Mutating a nanobody against a bacterial DUF4365 protein

The target is a bacterial DUF4365 domain-containing protein.

Target sequence: MGTLNEGSLHAALKEHYAQPGDDFEVPLDGFVIDIMRDRSGPAELLIEIQTSSFASMGSKLDRVLESHRVLLVHPIAVITVLERDGKRRKSPKRGSLLSIFDELVSMPTLLDHPNLTLDVVLVNATKRQEHDAKVRRGRGGWRTVDRRLDDIVETRRFGGVDDLASLLPAKLPAQFTTKDLADAMACRRDVAQQIAYCFRAAAIFDQIDRTRAGIIYRRTD

Starting nanobody: QVQLVESGGGVVQPGRSLRLSCAASGFTSSFGIMGWYRQAPGKQRELVASILIGSGRTNYADSVKGRFTISRDNSKNTMYLQMNSLKPEDTAVYYCARERGYGVPLDEGNFYWGQGTQVTVSS

Every structure and outcome here is a computed prediction, and none comes from measurement.

The first candidate carries Asn59→Gln in the nanobody's CDR2 and is expected to be a stronger binder than the start. Asn59 hydrogen-bonds to target Asp206. Glutamine keeps that bond, adds one to the backbone of target Phe205 and rests against Ala203, probably thanks to its extra methylene. This candidate becomes the reference, the best design so far, on which further mutations are made and judged.

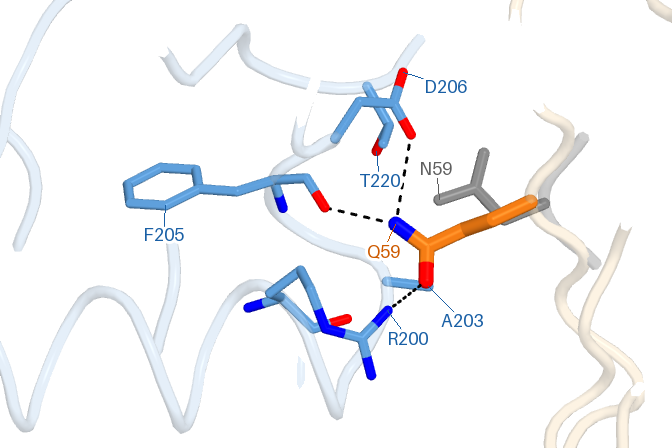
Asn59→Gln near target Ala203, Phe205 and Asp206, with the old side chain gray, the new one orange and target residues blue. Dashes in these pictures mark polar contacts in a single prediction; some don't hold up in repeat predictions, and the text doesn't count them.

Combining Ile33→Val in CDR1 with Tyr102→Phe and Leu106→Pro in CDR3 is expected to give a stronger binder. Residue 33 lets go of target Thr109, which binder Leu52 and Glu99 now engage, and residue 106 leaves target Val105 and Tyr197. Without its hydroxyl, the ring at 102 adds target Leu61 and Leu110 to its contacts with Gly58 and Met107. That largely nonpolar patch plausibly suits phenylalanine, though no single mutation can be credited. All three enter the reference.

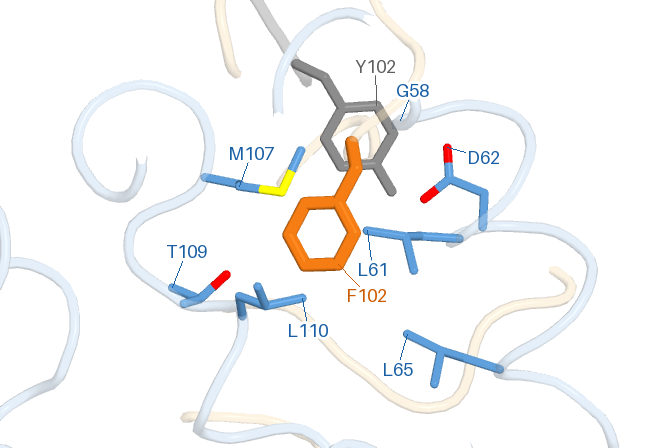
Tyr102→Phe among target Gly58, Leu61, Met107 and Leu110.

With Thr28→Ser in CDR1, predicted binding is about the same. Threonine only grazes target Glu66, whereas serine hydrogen-bonds to it. Binder Leu52 meanwhile loses target Thr109, perhaps offsetting the gain. The reference keeps Thr28.

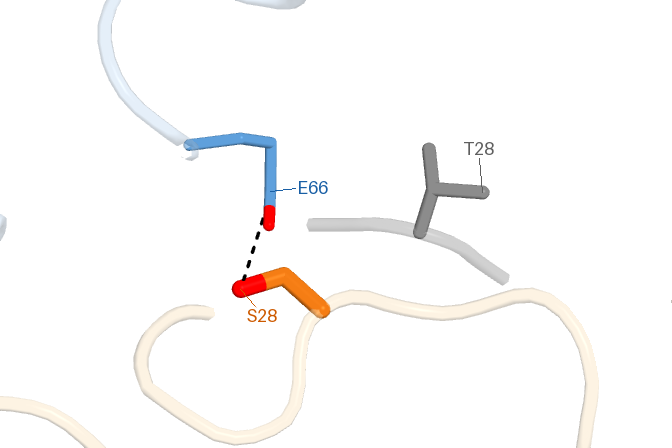
Thr28→Ser beside target Glu66.

Gly54→Ser in CDR2 is expected to make a much weaker binder. The glycine backbone hydrogen-bonds to target Asp112, while serine merely lies against that residue, and binder Leu52 and Glu99 lose their packing and hydrogen bond, respectively, with target Thr109. A side chain here may push the loop out of position. Gly54 stays.

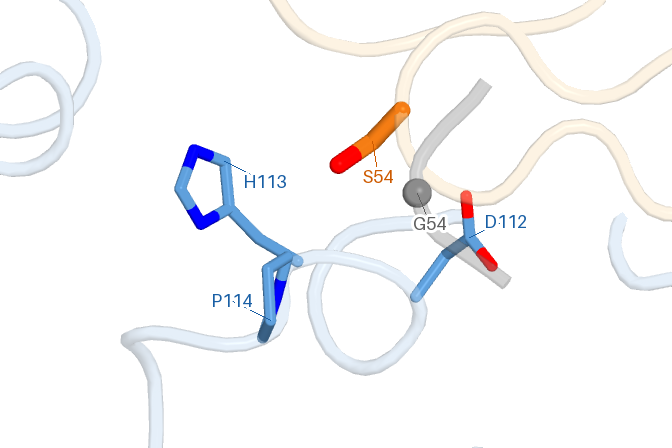
Gly54→Ser with target Asp112, His113 and Pro114.

The candidate with Phe102→Asp in CDR3 is expected to be a far weaker binder. Phenylalanine nestles against target Gly58, Leu61, Met107 and Leu110, with its backbone bonded to target Asp62. Aspartate holds no lasting contact, presumably because a small charged group is costly to bury there. New contacts from CDR1 do not compensate, and the mutation is dropped.

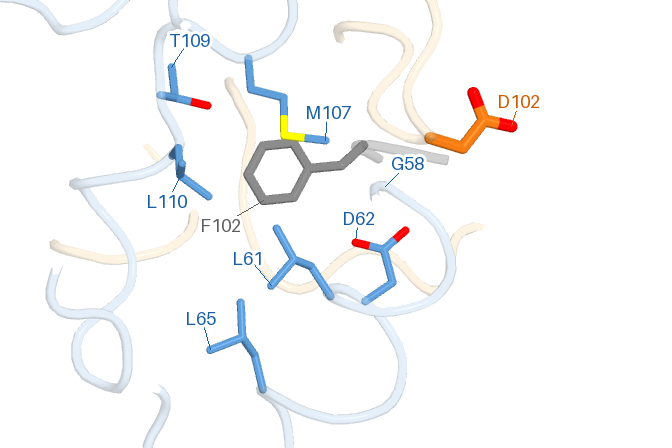
Phe102→Asp near target Leu61, Asp62, Met107 and Leu110.

Reverting CDR2 with Gln59→Asn yields what is expected to be a weaker binder. The hydrogen bonds to target Phe205 and Asp206 and the packing against Ala203 give way to glancing contacts. This supports the idea that the amide needs glutamine's reach, and Gln59 remains.

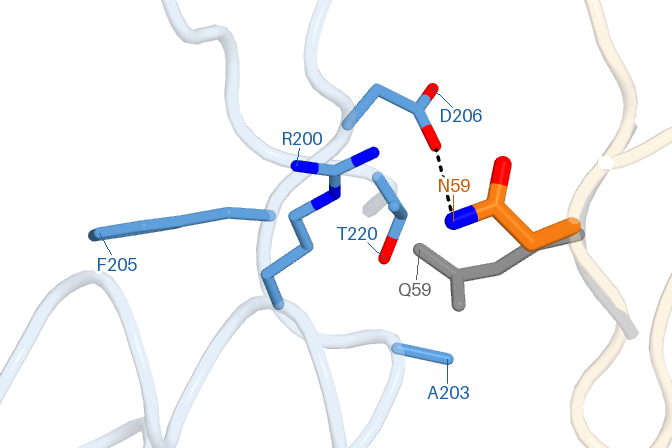
Gln59→Asn beside target Ala203, Phe205 and Asp206.

At the same position, Gln59→Arg is predicted to weaken binding. Arginine still touches target Ala203, but trades the bonds to Phe205 and Asp206 for one to the backbone of target Arg200. That brings two positive side chains together, a likely penalty, so length alone seems insufficient. The reference is unchanged.

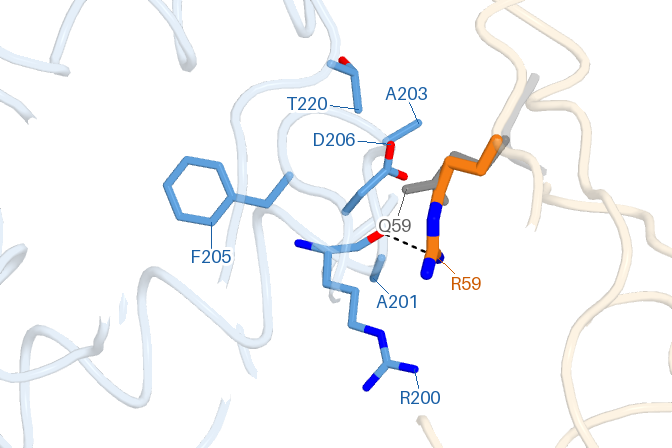
Gln59→Arg with target Arg200, Ala203 and Asp206.

A candidate joining Gln59→Asn in CDR2 to Glu99→Arg and Pro106→Leu in CDR3 is expected to be a much weaker binder. Asn59 bonds to target Arg200 in place of Phe205 and Asp206, Arg99 keeps a hydrogen bond to target Thr109 but loses the packing, and Leu106 meets target Pro108. The salt bridge from the binder's framework Asp62 to target Arg218 also disappears. Asn59 alone costs less, so the CDR3 mutations probably add to the loss. None is kept.

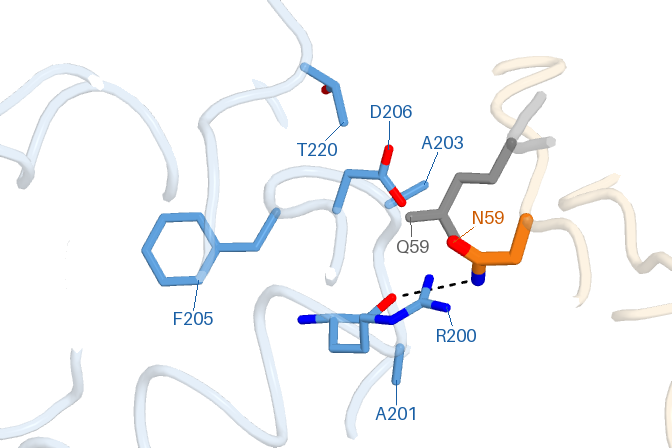
Gln59→Asn near target Arg200, Phe205 and Asp206.

A far weaker binder is expected from Phe102→Asn in CDR3. Asparagine touches target Gly58 and hydrogen-bonds to target Asp62, but abandons Leu61, Met107 and Leu110. Since a neutral amide fares poorly just as aspartate does, the missing hydrophobic ring is a likelier cause than charge alone. Phe102 is retained.

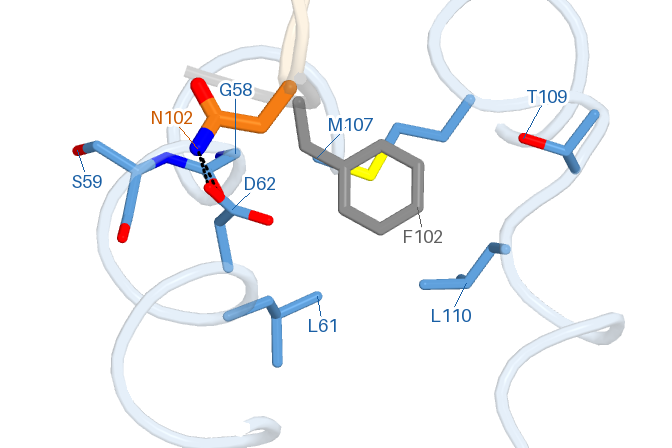
Phe102→Asn among target Gly58, Leu61, Asp62 and Met107.

Together, Gly54→Ala and Ser55→Pro in CDR2 and Phe102→Tyr in CDR3 are expected to produce a much weaker binder. The candidate cannot be placed reliably on the target, so its contacts are unknown. In the reference, Gly54 and Ser55 both hydrogen-bond to target Asp112. Proline has neither a backbone NH nor a hydroxyl and could break that grip, although the three effects cannot be separated. All are discarded.

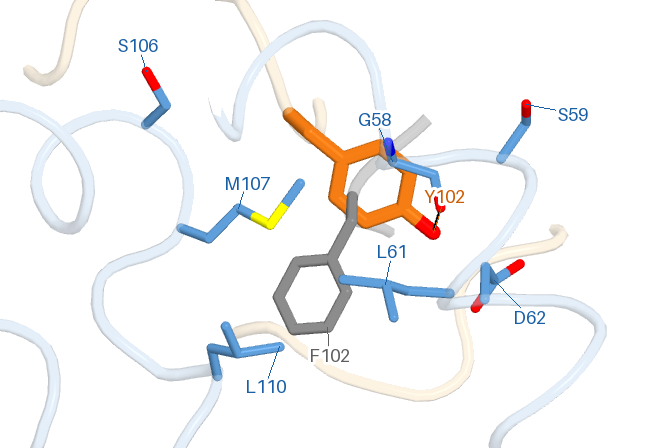
Phe102→Tyr with target Gly58, Leu61, Met107 and Leu110.

The set Ser30→Arg, Leu52→Glu and Glu99→Phe, one in each CDR, is expected to give a far weaker binder. Its modelled position is too uncertain to read contacts from. In the reference, Ser30 has no stable partner, Leu52 sits against target Thr109, Asp112 and Ala202, and Glu99 bonds to Thr109. Glutamate beside Asp112 might be repelled, and phenylalanine cannot supply Glu99's side-chain bond, but both explanations are conjecture. The reference stands.

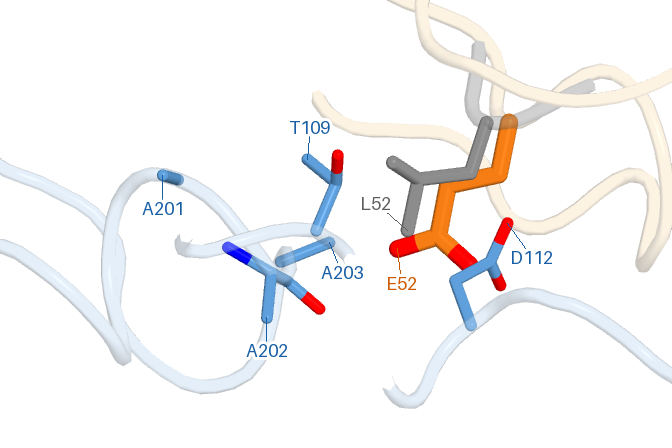
Leu52→Glu, with the candidate overlaid on the earlier design's pose, near target Thr109, Asp112 and Ala202.

On its own, Gly54→Ala in CDR2 is expected to make a weaker binder. Alanine leans on target Asp112 and His113 but forfeits the backbone hydrogen bond to Asp112. The same contacts with target Thr109 vanish as with serine, suggesting that even a methyl group disturbs this loop. Glycine is kept.

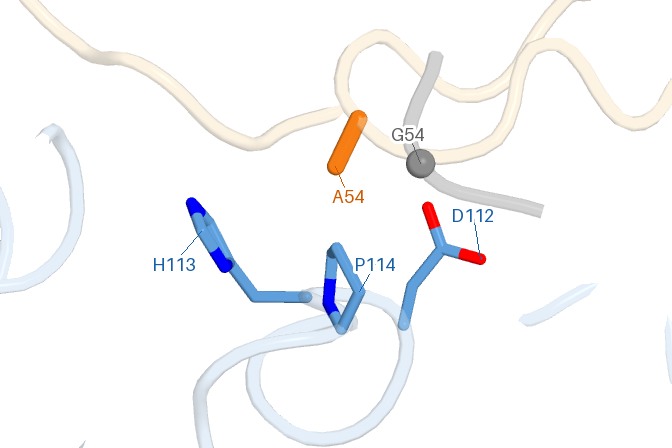
Gly54→Ala beside target Asp112, His113 and Pro114.

The Thr28→Lys candidate is expected to bind about as well as the reference. Both side chains only brush target Glu66, so no salt bridge forms, and binder Leu52 slips off target Thr109. As with serine, this CDR1 position appears peripheral. Thr28 stays.

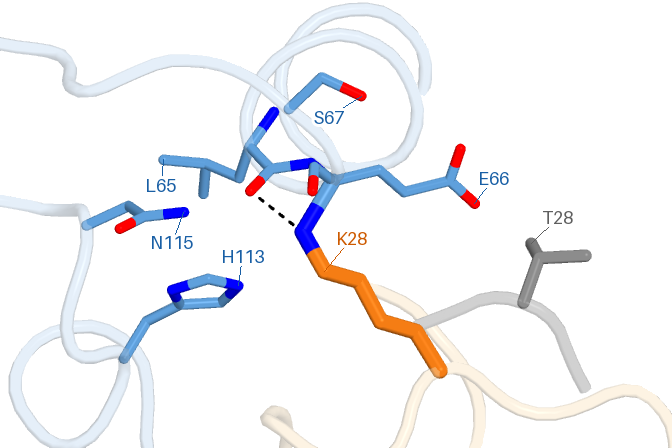
Thr28→Lys near target Leu65, Glu66 and Ser67.

Phe31→Tyr in CDR1 is expected to give a stronger binder. Phenylalanine lies against target Asp62 and His113, whereas tyrosine lies against His113 and Pro114. Aromatic rings often stack well on proline, which may explain the gain, as the hydroxyl shows no hydrogen bond to the target. Tyr31 joins the reference.

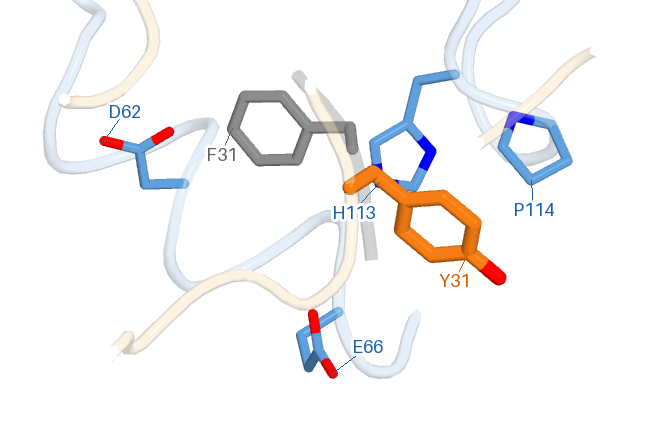
Phe31→Tyr with target Asp62, His113 and Pro114.

With Gly103→Ser in CDR3, the nanobody is expected to be a weaker binder. Glycine just skims the target, while serine contacts target Gly58 and Ser59 and hydrogen-bonds to target Asp62. Elsewhere, binder Phe102 exchanges target Leu61 for Thr109, binder Leu52 loses Thr109, and binder Ser30 loses its bond to target Glu66. The local gains seem to come at the expense of the wider fit, and Gly103 remains.

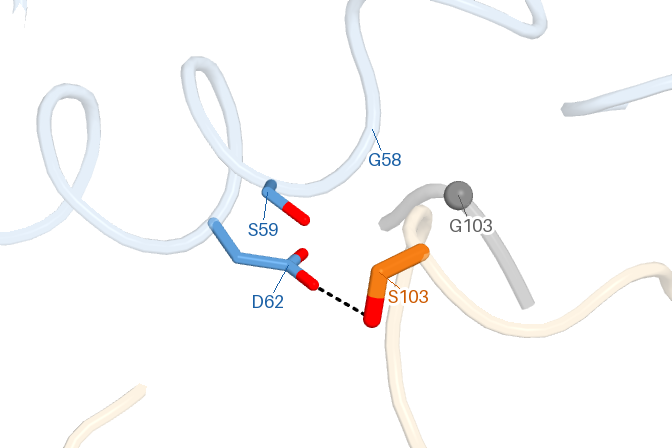
Gly103→Ser, with the old binder overlaid on the new pose, near target Gly58, Ser59 and Asp62.

The best design overall carries Phe31→Tyr, Ile33→Val, Asn59→Gln, Tyr102→Phe and Leu106→Pro. It is expected to be a much stronger binder than the start, and its interface is modelled with confidence.

Final nanobody: QVQLVESGGGVVQPGRSLRLSCAASGFTSSYGVMGWYRQAPGKQRELVASILIGSGRTQYADSVKGRFTISRDNSKNTMYLQMNSLKPEDTAVYYCARERGFGVPPDEGNFYWGQGTQVTVSS

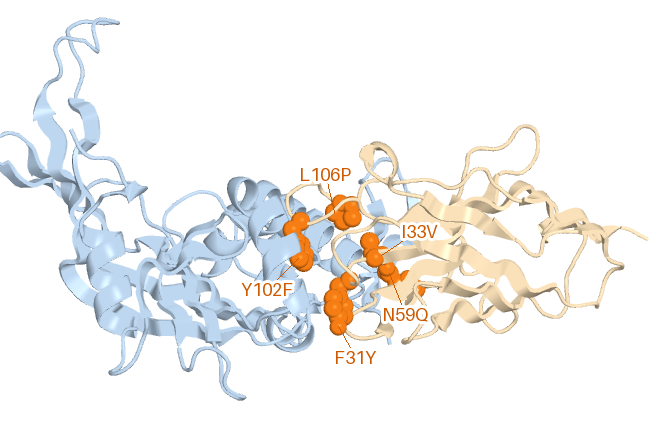
The final complex, with the target pale blue, the binder pale orange and side chains that differ from the start as orange spheres.

Against this target, the predictions favor a hydrophobic aromatic ring at binder position 102, facing target Leu61, Met107 and Leu110, and tyrosine at 31, facing target His113 and Pro114. In CDR2 they favor glycine at 54, which joins Ser55 in bonding to target Asp112, and glutamine at 59, which reaches target Phe205 and Asp206. The modelled interface also includes binder Leu52 and Glu99 on target Thr109, and salt bridges from binder Arg57 and Asp62 to target Asp162 and Arg218, respectively, though none of these is tested alone.

The predictions disfavor small polar residues at 102, even small side chains at 54, asparagine or arginine at 59, and serine at 103, while position 28 tolerates serine or lysine without benefit. An added hydrogen bond is not reliably favored when established contacts are lost elsewhere.